Designing a minibinder against cilia- and flagella-associated protein 52

The target is isoform 2 of cilia- and flagella-associated protein 52, from Boreoeutheria.

Target sequence: MEEQVLPELDVAELELQAVIGFNGHVPNGLKCHPDQEHLIYPLGCTVLIQAINTNEQNFLHGHGNNVSCVTISKEGDYIASGQVTFMGFKADIILWDFKKRELIARLSLHKGKIEALAFSPNDLYLVSLGGPDDGSVVVWSIAKRDAICGSPAAGLNVGNATSVVFSRCRDEMFVTAGNGTIRVWELDLPNRKIWPTECQTGQMKRIVLSTGMADDDSFFYLGTTTGDILKMNPKTKLLADTGPVKDKFSLGVSALRCLKMGGLLVGSGAGLLIFCKSPSYKPIKKVQLQGGITSITLRGEGHQFFVGTEESHIYRVNFTDFKETLIATCHFEAVQDIVFPL

Starting binder sequence: GKKKKEQTLLVRLKDEDGKPVYLIIFKIRGEPTDEMLKAVFKVNKVFLRDFNISEKKRKRSEKRLEKKLKRAFKKMRKTKEKILYVDHTVN

Folding the sequences together gives this model.
């Protein structure tokens, strides 16, 4: 098991001041840790842990190819990250100890790409979704570091799932969504199986880009390429409402996060960040950012939150006034483009 | 100020498509030394390993980067410019 640590600089009058980078194209790749003091995000083959207030950085090296997804356990003790690889080769999932900054396990079963990851609310299980070459969903035991069970993510010739979110209240229910499929899954531990139920949207057919589960499991929400949102009932597996009807969000709803206080934070492919509520989904608050939005992650319950974009920018946003602060960018031209808070 | 010379060296590492992946920022006070150069190069080698390229390509990339860093340090010794840049594409 290869371990890499950034060398300590023991050279007088030389300081490593900062390392800046963020793979903004990774969907939901930017995460705020439950401790509210760290950001976790992909940079190449590396998972970066960055202290928000001090900018101290720790680099988790272990992936042999670009990181494709990152998630954090509910209590924050674990980070899970997935990677891409070449067609026909297994793509690793790495489980990390957050406090120790150490690799705990490599989970190798999916081929080509790890599309998405989610921890159960009790932190005992991890669900993983393989990319197009793989097409499977696997549930892992964290304690045993081994697979419990798996299933095809979608029916043959139907399409493919691209997102997974776990129930917020139940350790045995999660949802997947993508192109041509929306499923609620039940984990049946005694029989070591997962059981899907395909959700029904009637005439409302959409390609899903983003998924969010309400904190009380009352509904889950699906952001679409069309620029609207589908509200799904996980108990009935039926569409509850959809919107906006007019002025749909340009270039799709690429990021979505439910707030405990009610309502949704929505990010569009055109870089518009919005707060809205069902059933109209009309913007209550909005701000335009640079680059299509790919990540929205809450600090605590959402008094502050962070937004990542395809331009590899990281913004901090205060909920009350929706004022954004650019806190990270890797995009510089020569001298004039380098602006640091140093 | 008018105190010790202080320079910032910015190394931008780009993937094979020319996309920036890392911006690595060093502060150097006083005369840039060969010991500092070796340390800067050592740090950048850690990040070069994160690019998905063959070991043969990586070793050639390291060699090219070392040459760029040597030129940058030579320039830093001669100039009063406070900010110096190295752009490096891994291929």

All structures and effects on binding described here are computed, and none has been tested by experiment.

The first trial makes the substitution D50N in the binder's first helix, where the aspartate hydrogen-bonds to target T46 and H61. The change is predicted to improve binding. The asparagine gives up both hydrogen bonds and rests against target G44, while elsewhere binder V43 gains contact with target L16 and binder I25 loses contact with target I20. Asparagine is nearly the same size as aspartate but neutral, so it may be less costly to shield from water here. The design with N50 becomes the incumbent, the best so far and the basis for the next substitution.

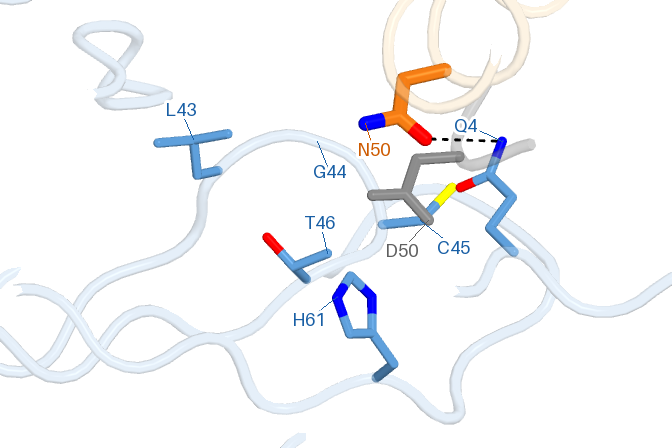
D50N is shown near target L43, G44, T46 and H61, with the old side chain in gray, the new one in orange and target residues in blue. The close-ups each come from a single predicted structure, whose polar contacts are dashed; the description keeps to bonds found in a majority of the models.

The second trial tries V21Y in the binder's second strand, at a valine that only grazes target I20, G21 and C330. Predicted affinity falls. The tyrosine brushes the same residues and target F22 without settling against any of them. Binder K19 gains a hydrogen bond to the backbone of target E310 and binder I25 regains target I20, while binder V43 loses target L16. The contacts give no clear explanation, though a large ring may fit this position less well than a compact side chain.

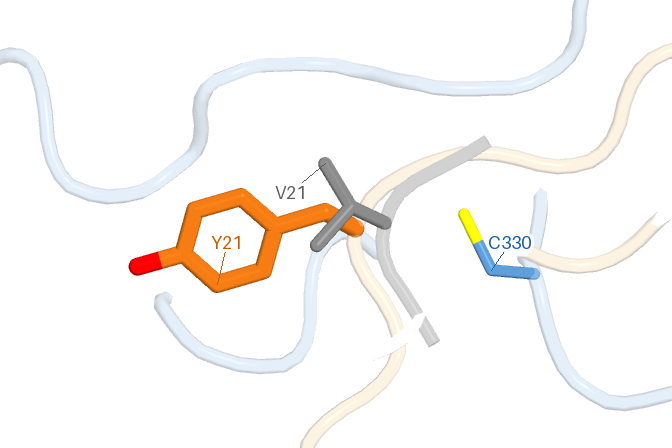
V21Y is shown beside target C330.

Farther along the same strand, the third trial introduces I28V. The isoleucine lies against target L14. Predicted binding is essentially unchanged. Valine, shorter by one carbon, makes only light contact with target E13 and L14, which suggests that the extra reach of isoleucine contributes little. The incumbent keeps I28.

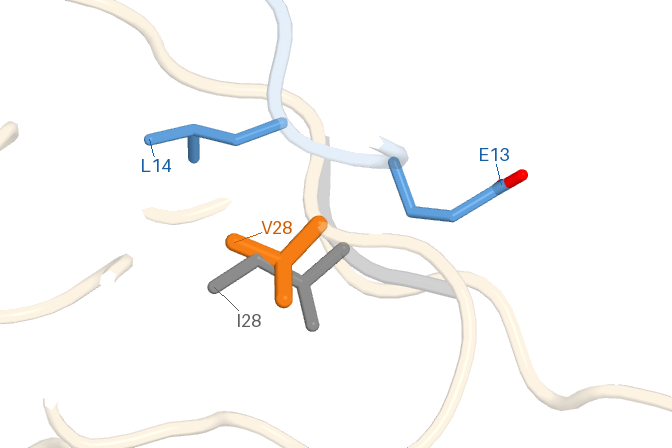
I28V is shown with target E13 and L14.

In the fourth trial, Y22F removes the hydroxyl from a second-strand tyrosine that sits against target G21 and L43. The substitution is computed to be unfavorable. Phenylalanine holds on to L43 but loses G21. The tyrosine hydrogen-bonds to target T46 in the starting model but not in the incumbent, so a broken hydrogen bond is not an evident cause. The complete tyrosine side chain may simply span this site better.

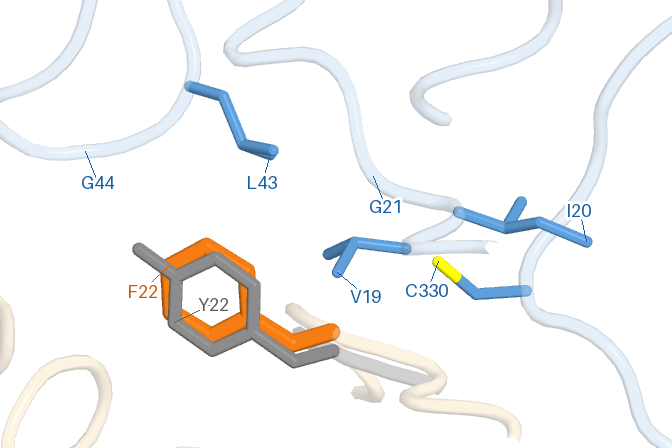
Y22F is shown among target V19, I20, G21, L43 and G44.

The fifth trial moves to the binder's third strand with Y85I. This tyrosine touches target V335 in the starting design but has no consistent partner in the incumbent. The modelled interaction gets weaker. Isoleucine reaches target F332 and binder K42 picks up target P7, but binder L23 loses F332 and binder V43 loses target L16. The new contact with F332 may therefore come at the expense of an existing one, a reason to look beyond the substituted residue when reading a model.

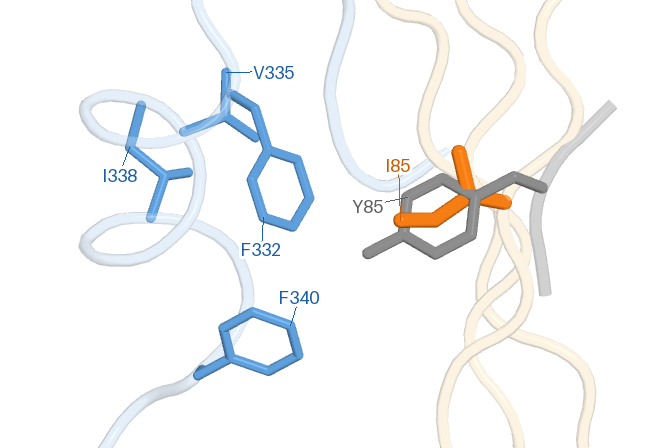
Y85I is shown near target F332, V335, I338 and F340.

The sixth trial tests R29Q in the second strand. The arginine lies against target E13, shares a backbone hydrogen bond with it and forms a salt bridge with target E15. Predicted affinity rises. Glutamine preserves both interactions with E13, while the salt bridge disappears, as does the contact between binder V43 and target L16. These losses do not explain the gain. One possibility is that the salt bridge does not repay the cost of immobilizing a long, well-hydrated side chain. Q29 joins N50 in the incumbent.

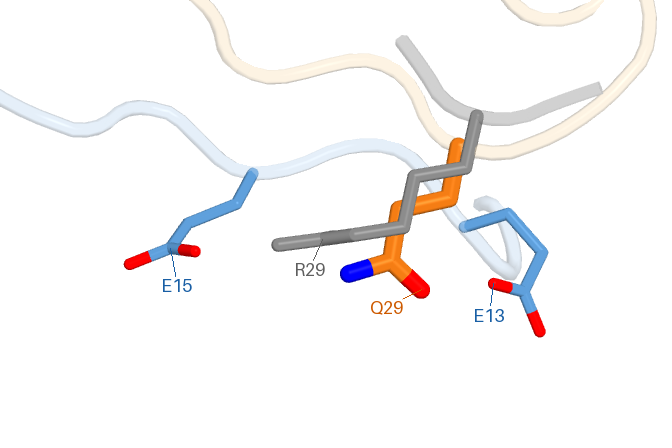
R29Q is shown with target E13 and E15.

The seventh trial returns to the first helix with F47I, replacing a phenylalanine nestled against target L6, V19 and L43. Predicted binding is much weaker. Isoleucine still meets L6 and V19 but no longer reaches L43. Both side chains are hydrophobic, so the likely difference is size and shape: the broad ring can bridge nonpolar residues from separate stretches of the target chain. Isoleucine also branches next to the backbone, which tends to suit a helix less well.

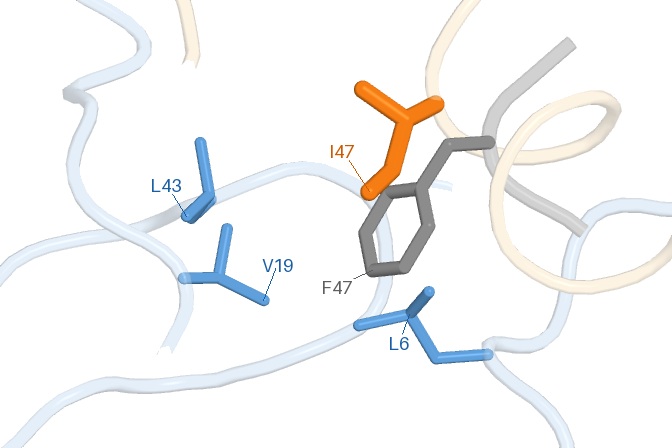
F47I is shown among target L6, V19 and L43.

V21S is the eighth trial, again at the binder valine that lightly touches target I20, G21 and C330. Here predicted affinity falls sharply. Serine makes the same faint contacts, but its binder neighbor Y22 loses target G21. Valine favors strand geometry and may help hold that neighbor in place. Since both the bulky tyrosine and the small polar serine do worse, a compact nonpolar residue seems to matter more here than its sparse contacts suggest.

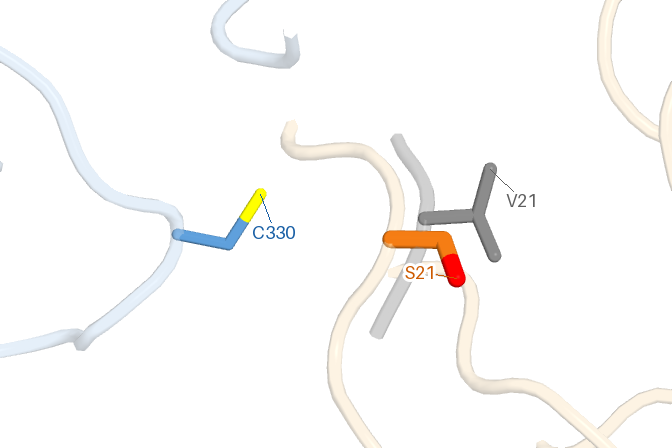
V21S is shown next to target C330.

The ninth trial makes P20V in the binder loop leading into the second strand, where the proline rests on target C330. This is predicted to impair binding severely. Valine only skims C330, and the disturbance spreads: binder Y22 loses target G21, binder V46 loses target V5 and binder N50 loses target G44, although binder V43 regains target L16. Proline's ring restricts the backbone, so it may fix the loop in a shape that seats the binder well.

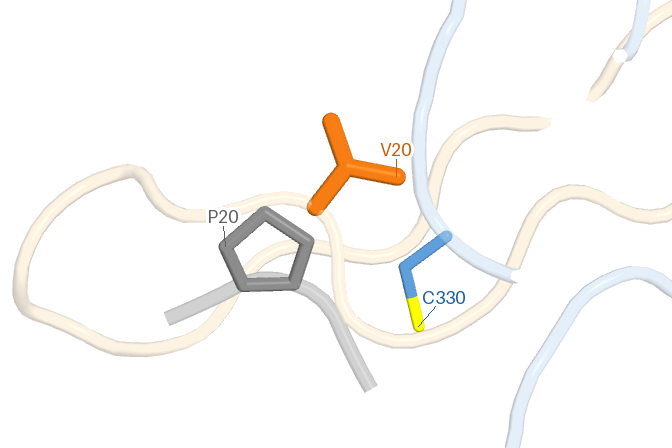
P20V is shown with target C330.

The tenth trial, P20A, puts a smaller side chain in place of the same proline and its contact with target C330. The modelled interaction becomes far weaker. Alanine finds no lasting contact with the target, and again binder Y22 loses target G21 and binder V46 loses target V5. The similar result with alanine argues against valine's branching being the whole problem. Both probably lack the fit and rigidity of the proline ring.

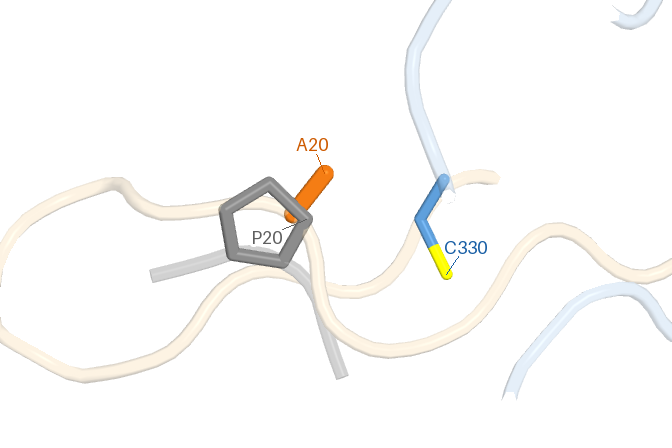
P20A is shown near target C330.

The eleventh trial applies F47V to the helix phenylalanine that contacts target L6, V19 and L43. The substitution is computed to be strongly unfavorable. Valine retains just a glancing contact with L6. The surroundings adjust, with binder Y22 hydrogen-bonding to the backbone of target L43, binder N50 forming a backbone hydrogen bond with target C45 and binder V43 reaching target L16. Meanwhile binder Y22, L23 and V46 lose target G21, F332 and V5, respectively. As with isoleucine, the smaller side chain seems to leave a hydrophobic site underfilled, and the added hydrogen bonds do not compensate.

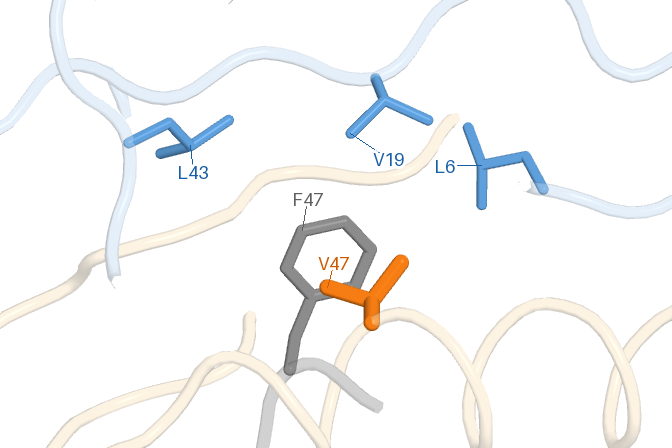
F47V is shown with target L6, V19 and L43.

In the twelfth trial, Y22L exchanges the binder tyrosine lying against target G21 and L43 for an aliphatic residue. Predicted binding is weaker. Leucine, like phenylalanine, keeps L43 and loses G21. Neither a plain ring nor a branched hydrocarbon reproduces the tyrosine's fit, which suggests that its full length, hydroxyl included, is useful here.

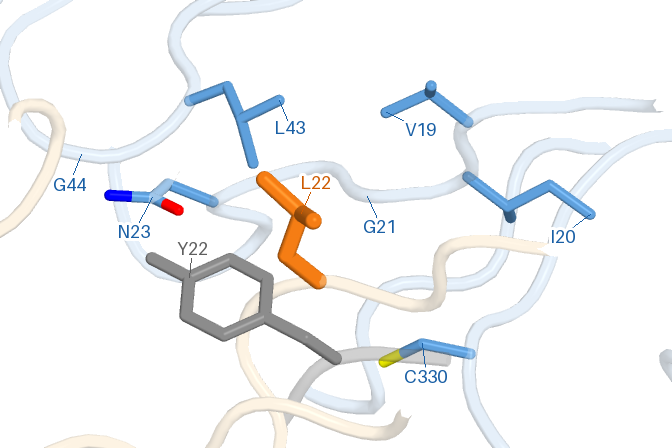
Y22L is shown among target V19, I20, G21, N23, L43 and G44.

The thirteenth trial introduces V46F in the binder's first helix, where the valine touches target V5 and L6. Predicted affinity rises substantially. Phenylalanine keeps those partners and extends to target Q4, P7, C45, T46 and H61, while a salt bridge between binder R49 and target E2 is lost. The ring appears to fill space that valine leaves open between the target's N-terminal segment and the region around C45 and H61. Burying that surface probably outweighs the lost charge pair. F46 is carried forward with Q29 and N50.

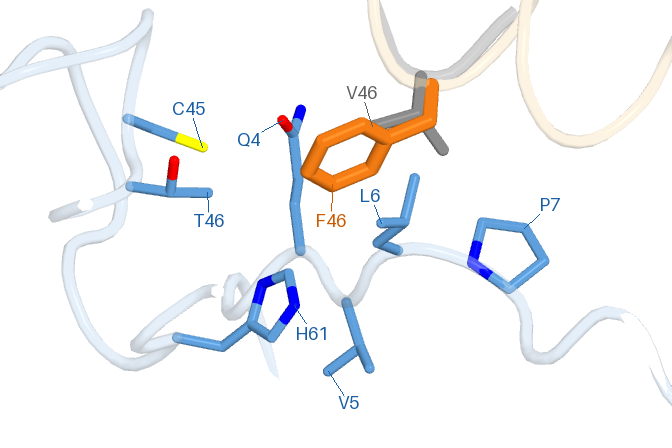
V46F is shown among target Q4, V5, L6, P7, C45, T46 and H61.

The fourteenth trial tests Y85V in the third strand. In the current incumbent, this tyrosine leans on target F332 and hydrogen-bonds to target Q336. The change is predicted to impair binding greatly. Valine keeps F332 but cannot make the side-chain hydrogen bond. Binder D87 also loses F332, while binder L10 gains target F340. The missing bond may contribute, but isoleucine also does worse in a design where the tyrosine lacks it. A broader inference is that the large ring helps arrange the binder against this target helix.

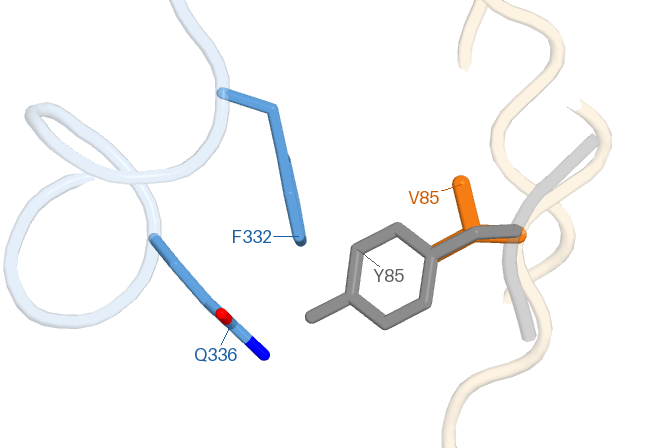
Y85V is shown with target F332 and Q336.

The fifteenth trial, P20R, places a long, charged side chain at the loop position where proline meets target C330. Predicted affinity falls steeply. Arginine leaves C330 and only brushes target H25 and N66. Binder V21 now rests on C330 and binder R49 hydrogen-bonds to the backbone of target E3, but binder K19 loses its hydrogen bond to the backbone of target E310. Small, branched and charged replacements all fare poorly, consistent with a loop that depends on proline's shape.

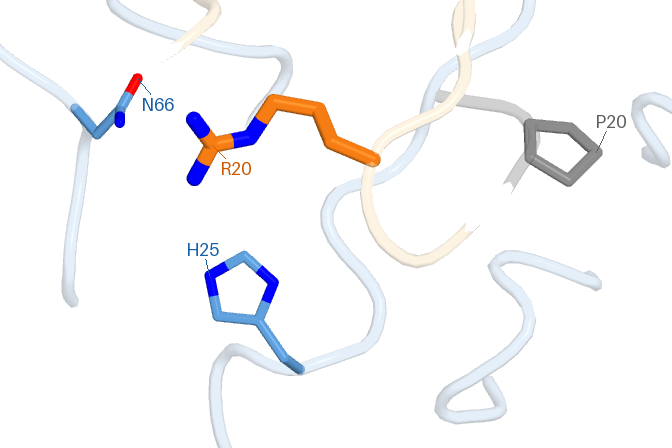
P20R is shown with target H25 and N66, with the old binder laid onto the new pose.

The best design overall comes from the thirteenth trial and carries R29Q, V46F and D50N. Its predicted binding is much stronger than that of the starting design, and its interface is modelled with confidence.

Final binder sequence: GKKKKEQTLLVRLKDEDGKPVYLIIFKIQGEPTDEMLKAVFKVNKFFLRNFNISEKKRKRSEKRLEKKLKRAFKKMRKTKEKILYVDHTVN

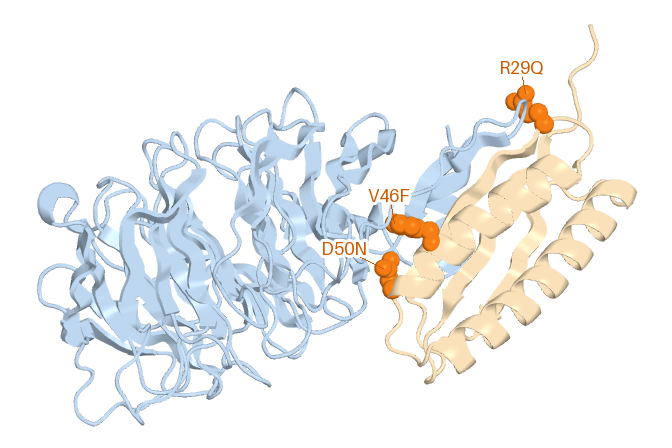
The whole final complex is shown with the target in pale blue, the binder in pale orange and the side chains that differ from the start as orange spheres.

The predictions favor a binder that pairs a strand with the target's E13 to I20 stretch and surrounds it with nonpolar side chains. Binder L23, I25, K27 and Q29 supply the backbone hydrogen bonds, while binder F26, I28, M36 and V40 cover target L14. Of these, only positions 28 and 29 are probed: the former tolerates valine, and the latter does better with glutamine than arginine. In the binder's first helix, the models favor large aromatic rings at both 46 and 47, with F46 reaching toward target C45 and H61 and F47 bridging target L6, V19 and L43. Neutral asparagine is preferred to aspartate at binder position 50.

Elsewhere on the binder, the predictions favor proline at 20 against target C330, a compact valine at 21, tyrosine at 22 across target G21 and L43, and tyrosine at 85 beside target F332 and Q336. They argue against shrinking the aromatic residues, removing the hydroxyl of Y22, replacing the loop proline, or making position 21 bulky or polar. A salt bridge or hydrogen bond need not be kept for its own sake, since each substitution predicted to strengthen binding gives up such an interaction.